Student: An arginine sits on a helix at this site, one turn from an isoleucine, putting a charge beside a hydrophobic side chain. The target is a STAS domain-containing protein from Actinophytocola sp., and the design is an 89-residue minibinder.

Target: MNNPVRTEDPSDPTPGVEAMATAPPIEFEIDEPAADAVVIRPIGDLDLLTAALLREALLPHVERSGHRVVLDLTGIGFLGSAGLSELVAANEAAAANGSTLLLVASTRAVLRPIEITGLSPLFRMFESTDAALADV

Starting binder: MSIEREFKLLKFLAKRLVRLRNEGDEDERDELREFLREAIEEFVREGREYIEKFRDRLAIAEGSDNAEADKIFVEEFARVYKKVKKEKQ

Backbone model:
Amino acid sequence: MNNPVRTEDPSDPTPGVEAMATAPPIEFEIDEPAADAVVIRPIGDLDLLTAALLREALLPHVERSGHRVVLDLTGIGFLGSAGLSELVAANEAAAANGSTLLLVASTRAVLRPIEITGLSPLFRMFESTDAALADV
Amino acid sequence: MSIEREFKLLKFLAKRLVRLRNEGDEDERDELREFLREAIEEFVREGREYIEKFRDRLAIAEGSDNAEADKIFVEEFARVYKKVKKEKQ
């Protein structure tokens, strides 16, 4: 039973003691329901800490011309400005490469930030992956 | 690094906040103001961490050799700073 405050000897560089893995800040479920479609479902928060991870997950797919990239945001509990900036960038990248970004957004945690920023018209948004995949 | 992209978003949101002042929806404007405030706070924190990350890289490079680490730090920071300043002109 040790002191939880940091009163350790400062000259002793104790290695990070977090043996219990902190959950990754965001996880991705990826499914390819068709040769020209991918569904990417991030689970966690989209913020300063995770925006680059989202970019890395999306980039290989948005760069494939003719691809439909369905980004399923139903697992996102918080959409911050860094995450929103990444959505804008992904949409621009898809357009530049001839692919299509389709957002599945049905929760308040995602819809409200998009609405109050006035960015809704930028995105193709759907209530479900089925609806997004039915779009041509 | 996406500092330039984040700055573009902050400019867009600030312009929207000004426009909403004239449209009369207090609740929407208050929510946007709070969102923008949080976005600015994150932007400032990211910039400080970016500088500190480059200082750590300078310390590693100095383990070998020199003014090259200082040059990298100054050039990269100046590059980002100039891009941000130019967009205000």
């Amino acid at each position: 039973m040790n002191n939880p405050v940091r009163t350790e000897d400062p000259s002793d560089p104790t290695p990070g003691v977090e043996a219990m893995a902190t959950a990754p800040p965001i996880e991705f479920e990826i499914d390819e329901p068709a040769a020209d479609a991918v569904v990417i479902r991030p689970i966690g928060d989209l913020d300063l800490l995770t925006a680059a991870l989202l970019r890395e997950a999306l980039l290989p797919h948005v760069e494939r011309s003719g691809h439909r990239v369905v980004l399923d945001l139903t697992g996102i509990g918080f959409l911050g400005s860094a995450g929103l900036s990444e959505l804008v960038a992904a949409n621009e990248a898809a357009a530049a490469n001839g692919s299509t970004l389709l957002l599945v957004a049905s929760t308040r945690a995602v819809l409200r930030p998009i609405e109050i920023t006035g960015l809704s018209p930028l995105f193709r948004m759907f209530e479900s992956t089925d609806a997004a995949l039915a779009d041509v | 690094m996406s500092i330039e992209r984040e700055f573009k978003l902050l400019k867009f949101l600030a312009k929207r906040l000004v426009r909403l002042r004239n449209e009369g929806d207090e609740d929407e404007r208050d929510e946007l103001r709070e969102f923008l405030r949080e976005a600015i706070e994150e932007f400032v924190r990211e910039g400080r961490e970016y500088i500190e990350k480059f200082r750590d890289r300078l310390a590693i490079a100095e383990g070998s050799d020199n003014a090259e680490a200082d040059k990298i730090f100054v050039e990269e920071f100046a590059r980002v700073y100039k891009k941000v300043k130019k967009e205000k002109q």

How is each mutant judged?

Tutor: Against the parent, the best design so far. Every verdict on binding comes from a predicted interface, so structures and outcomes alike are computed, not measured.

Student: What does E28Q/E31V do in the binder's second helix?

Tutor: The starting design has no reliable placement on the target, so neither glutamate has a known partner. The mutant is predicted to bind worse. It cannot be placed reliably either, which leaves the result unexplained.

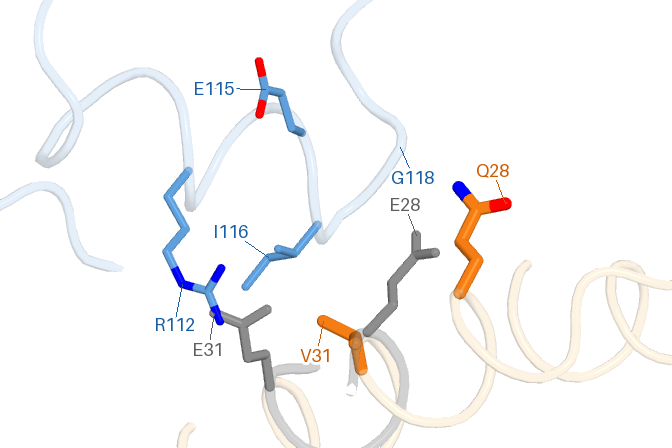
E28Q/E31V near target Arg112, Glu115 and Ile116, with old side chains in gray, new ones in orange and target residues in blue. Dashes in these pictures mark polar contacts in a single prediction; some don't hold up in repeat predictions, and the text doesn't count them.

Student: And F35A/E46D, on the same helix?

Tutor: The partners of binder Phe35 and Glu46 are equally uncertain, and this is expected to be a weaker binder. Losing an aromatic ring removes hydrophobic surface, but the pose remains too doubtful to say whether that matters.

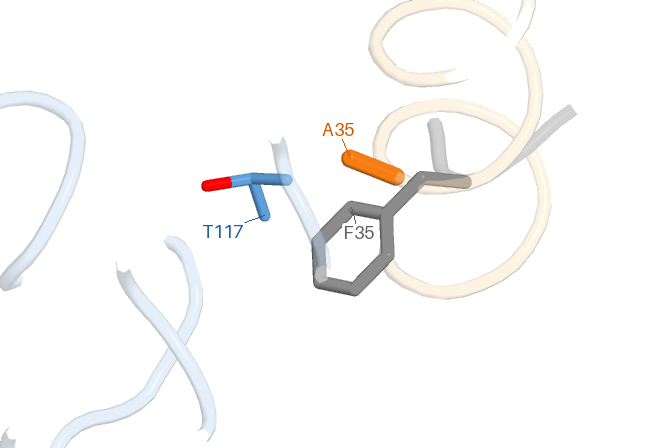
F35A near target Thr117, with the old binder laid onto the new pose.

Student: What about three lysines there, A39K/R45K/E46K?

Tutor: Again, the original residues have no dependable contacts. By the model, the mutant is less likely to bind. It adds positive charge without settling on the target, so I cannot give a structural reason.

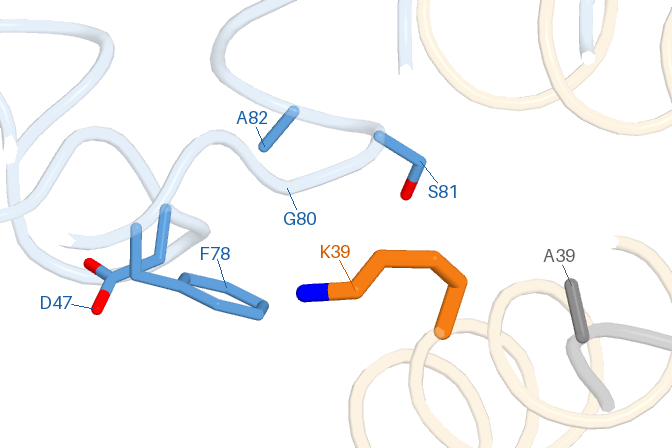
A39K near target Asp47, Phe78 and Ser81, with the old binder superimposed on the new pose.

Student: What happens with D25K?

Tutor: Binder Asp25 lies in the loop between the first two helices, with no assignable partner. The mutant is predicted to bind better and becomes the parent. There is now a credible pose, although Lys25 makes no lasting contact with the target. The charge reversal may act indirectly, perhaps through this acidic stretch of the binder.

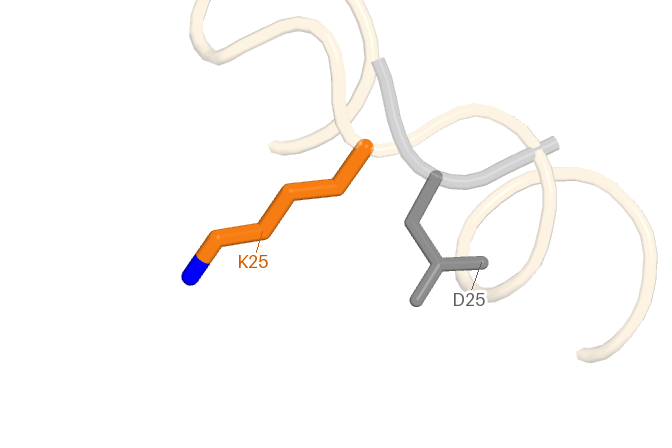
D25K, with no target residue near enough to draw.

Student: How does R16Y fare in the first helix?

Tutor: In the new parent, Arg16 hydrogen-bonds to the backbone of target Ile116 and rests against Thr117 and Gly118. Tyrosine is predicted to destabilize the complex. The pose becomes uncertain again, possibly because a rigid ring cannot reach that backbone as a flexible polar side chain can.

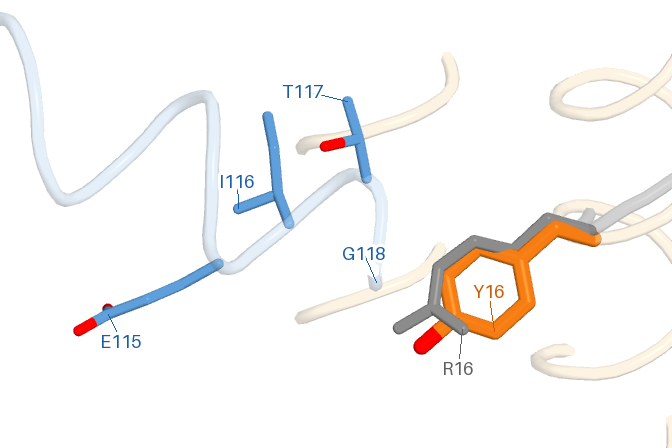
R16Y beside target Ile116, Thr117 and Gly118.

Student: And glutamine there, in R16Q/E42D?

Tutor: Arg16 has the contacts just described. Binder Glu42, in the second helix, lies against target Leu48 and hydrogen-bonds to its backbone, close to the like charge of Asp47. This mutant is predicted to bind more weakly.

Gln16 keeps the backbone bond and the Thr117 contact but loses Gly118, while Asp42 touches Leu48 without the hydrogen bond. Those losses may outweigh a new salt bridge from binder Glu31 to target Arg108, though neither mutation can be blamed alone.

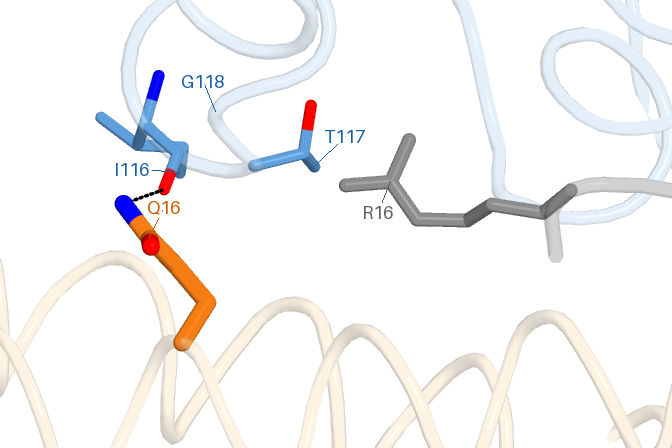
R16Q beside target Ile116, Thr117 and Gly118, with the old binder overlaid on the new pose.

Student: What if the combination is R16Q/E28D/E38M?

Tutor: Arg16 starts out bonded to target Ile116, while binder Glu28 and Glu38 have no regular partners on the target. The mutant is predicted to bind more tightly, and all three mutations carry forward.

Asp28 forms a salt bridge with target Arg112, Gln16 touches Thr117, and Met38 stays out of the interface. Target Ile116 also gains contact with binder Leu32 and loses it with Phe35. The new charge pair is a plausible reason, but its effect is not isolated.

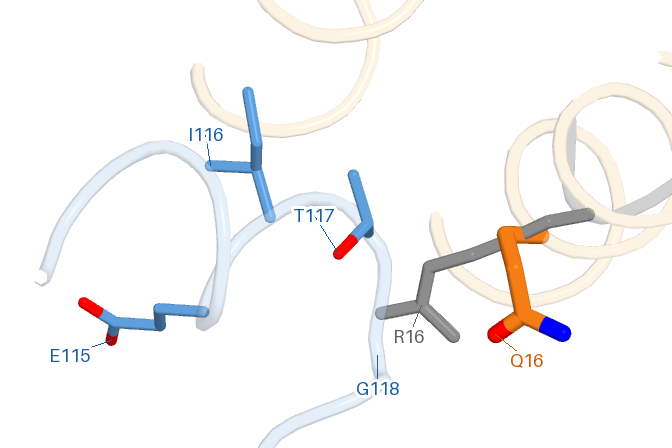
R16Q with target Glu115, Ile116, Thr117 and Gly118.

Student: What does the charge reversal E31R do?

Tutor: Binder Glu31 lies against target Arg112 and Ile116 and forms a salt bridge with that arginine. The mutant is predicted to bind far worse. Arg31 puts positive charge beside Arg112, and the packing is gone. Since this is a lone mutation, replacing attraction with repulsion is a well-supported explanation.

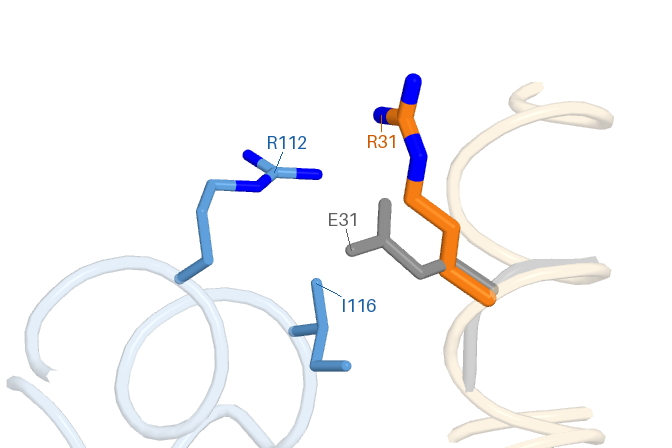
E31R beside target Arg112 and Ile116.

Student: How about E42D/A78E?

Tutor: In this parent Glu42 simply touches target Leu48, and Ala78, in the fourth helix, has no persistent target contact. The pair is predicted to stabilize the complex, so this becomes the parent.

Asp42 still touches Leu48, Glu78 finds no partner, and binder Gln16 gains a hydrogen bond to the backbone of target Ile116. That bond may help, but its link to either mutation is unclear. Both E42D and R16Q are now retained despite their earlier result as a pair, so context seems to matter.

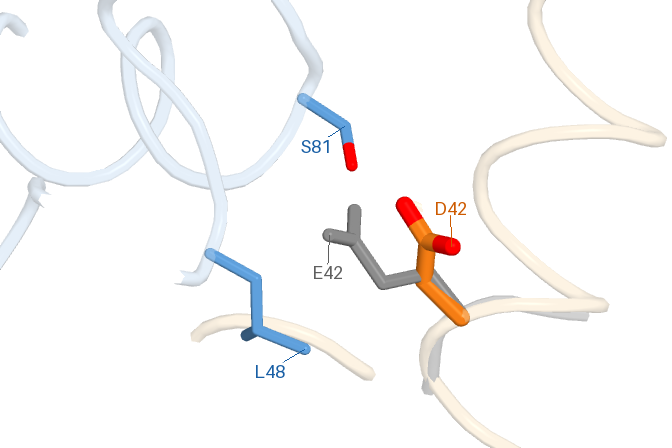
E42D near target Leu48 and Ser81.

Student: What comes of F12I/A61G?

Tutor: Binder Phe12, in the first helix, leans on target Leu119, while Ala61 sits in a loop outside the interface. This is expected to be a stronger binder, and both mutations are kept. Ile12 only grazes Leu119, and Gly61 does not engage the target, so the contacts do not explain the gain.

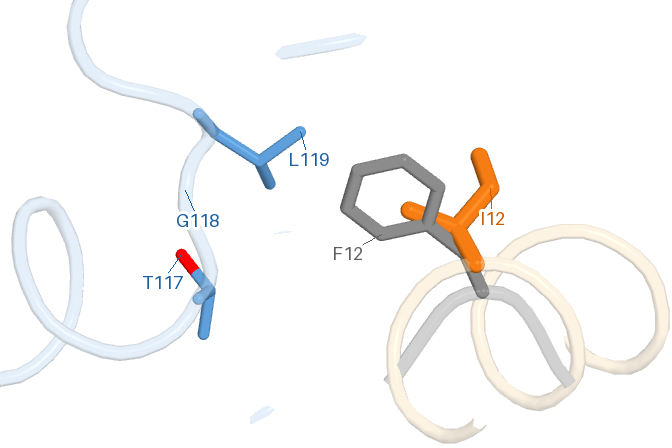
F12I near target Thr117, Gly118 and Leu119.

Student: And L9E/D28E?

Tutor: Binder Leu9, in the first helix, rests on target Ser85, and Asp28 pairs with target Arg112. The mutant is much less likely to bind, by the model.

Glu9 stays against Ser85 and adds a hydrogen bond to it. Glu28 loses the salt bridge, touching target Ile116 and approaching the negative Glu115. The extra methylene may misplace the charge, and partly burying an acid at position 9 could cost more than its hydrogen bond returns.

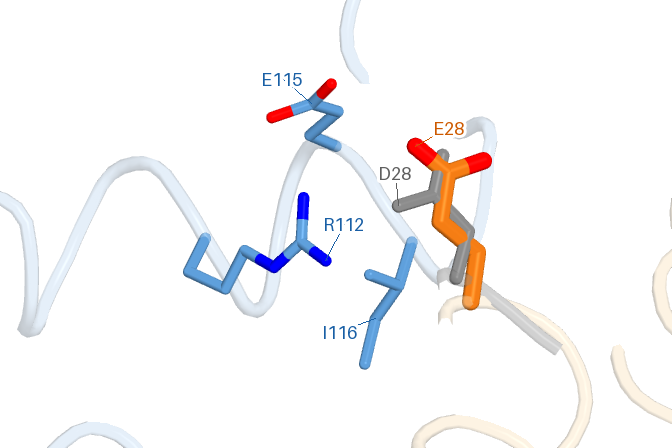
D28E among target Arg112, Glu115 and Ile116.

Student: What about R29V/E46V/L58H?

Tutor: Binder Glu46 touches target Leu48. Arg29 in the second helix and Leu58 in the third have no regular target contacts. The mutant is predicted to bind more weakly. Val46 still meets Leu48 and the other two remain unengaged, so the interface offers no clear cause.

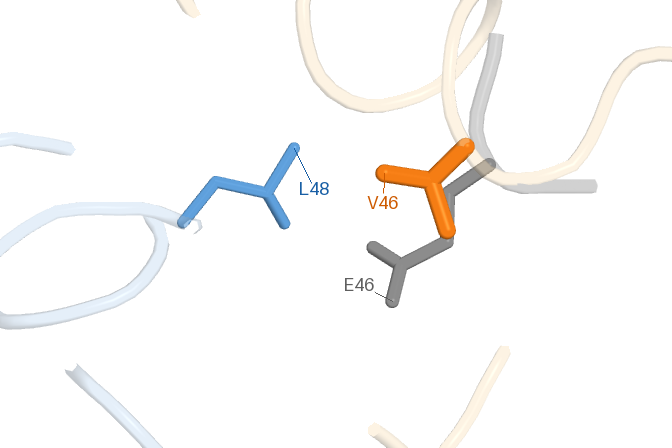
E46V beside target Leu48.

Student: How does R45I/A69L compare?

Tutor: Neither binder Arg45, in the second helix, nor Ala69, in the fourth, holds a contact with the target. The pair is predicted to destabilize the complex greatly. The replacements make no steady contacts either. They might disturb the binder's own helix packing, but that is conjecture.

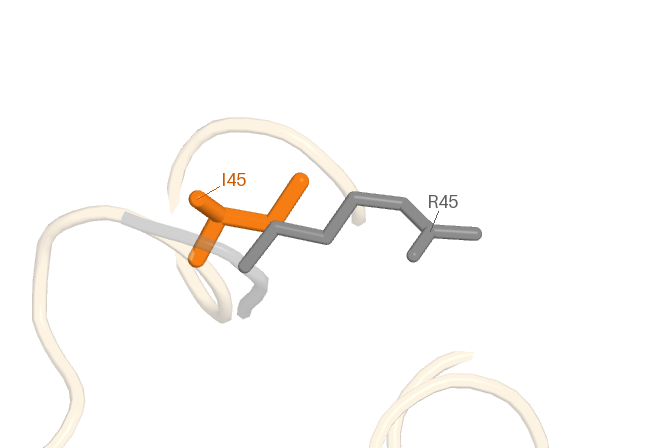
R45I, with no target residue within drawing distance.

Student: What happens with E6N/F35T?

Tutor: Binder Glu6, in the first helix, hydrogen-bonds to target Ser85, and Phe35 nestles against target Gly80, Ser81, Leu84 and Thr117. This is expected to be a much weaker binder.

Asn6 preserves the hydrogen bond, whereas Thr35 loses the ring's contacts. A small polar side chain probably cannot cover that patch, making F35T the likelier cause, although the two mutations come together.

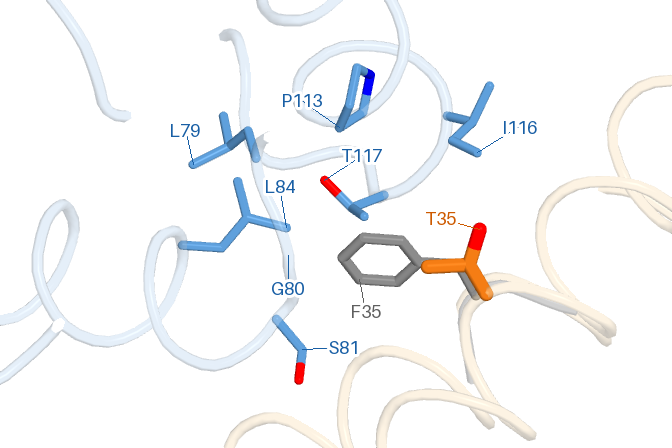
F35T with target Gly80, Ser81, Leu84, Thr117 and their neighbors.

Student: And E34D?

Tutor: Binder Glu34 is in the second helix, without a consistent target partner. Predicted binding is about the same, and the parent stays. Asp34 has no partner either, so shortening this side chain while keeping its charge probably changes little.

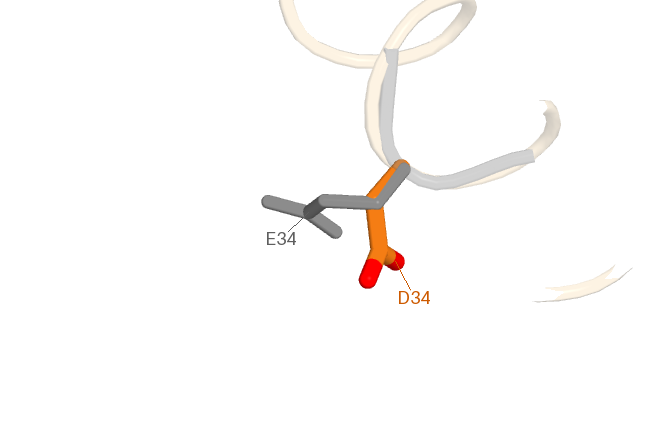
E34D, with no target residue close enough to show.

Student: What do the larger side chains of L9Y/A39M do?

Tutor: Binder Leu9 sits against target Ser85, and Ala39 just brushes target Ser81. The mutant is predicted to bind far more weakly. It no longer has a trustworthy pose. Either larger residue might crowd the target helix carrying those serines, but there are no reliable contacts to confirm it.

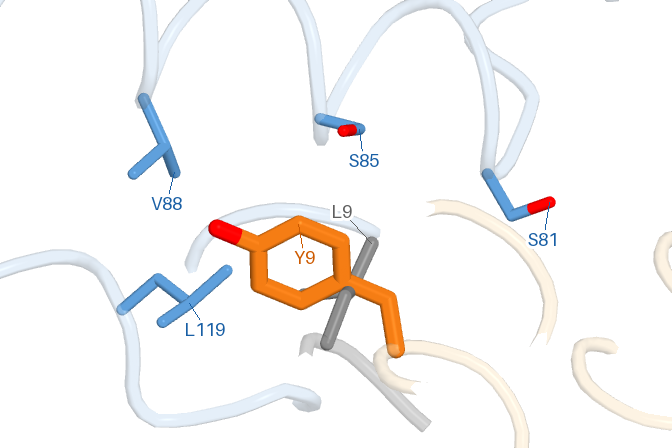
L9Y near target Ser81, Ser85, Val88 and Leu119.

Student: Which design comes out best overall?

Tutor: The one carrying F12I/R16Q/D25K/E28D/E38M/E42D/A61G/A78E. It is predicted to bind far better than the start, and its interface is modelled with confidence.

Its sequence is: MSIEREFKLLKILAKQLVRLRNEGKEDDRDELREFLRMAIEDFVREGREYIEKFRDRLAIGEGSDNAEADKIFVEEFERVYKKVKKEKQ

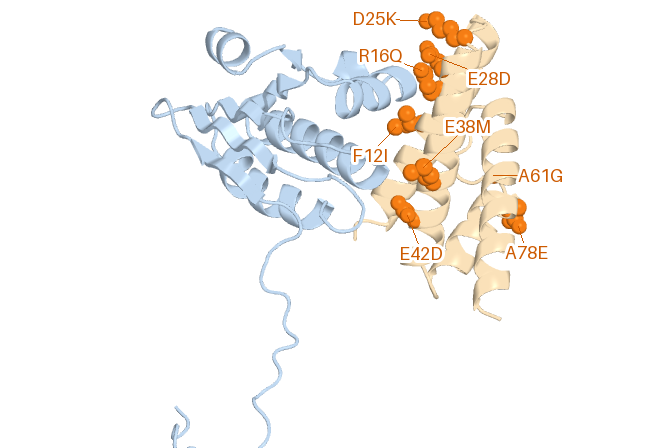
The final complex, with the target in pale blue, the binder in pale orange and side chains that differ from the start as orange spheres.

Student: So what does this target want from a binder?

Tutor: The predictions favor an interface carried by the binder's first two helices. On the second, they favor acids facing target Arg112: a short aspartate at 28 and a glutamate at 31, the latter having the cleaner evidence. Hydrophobic side chains follow, with Leu32 against target Ile116 and Thr117, and the large ring of Phe35 over Gly80, Ser81, Leu84 and Thr117. Farther along, binder Asp42 and Glu46 meet target Leu48.

On the first helix, they favor a flexible hydrogen-bond donor at 16 for the backbone of target Ile116, with a polar residue at 6 and leucine at 9 beside target Ser85. Binder Arg5 and Leu13 add packing against target Ala89 and Thr117, respectively. Outside the interface, lysine is favored over aspartate at 25.

The predictions argue against arginine at 31 and tyrosine at 16. Combined mutants also caution against shrinking Phe35, lengthening Asp28, charging position 9, or adding bulk at 9 and 39. Even positions that do not touch the target need care, since changing them can shift predicted binding sharply.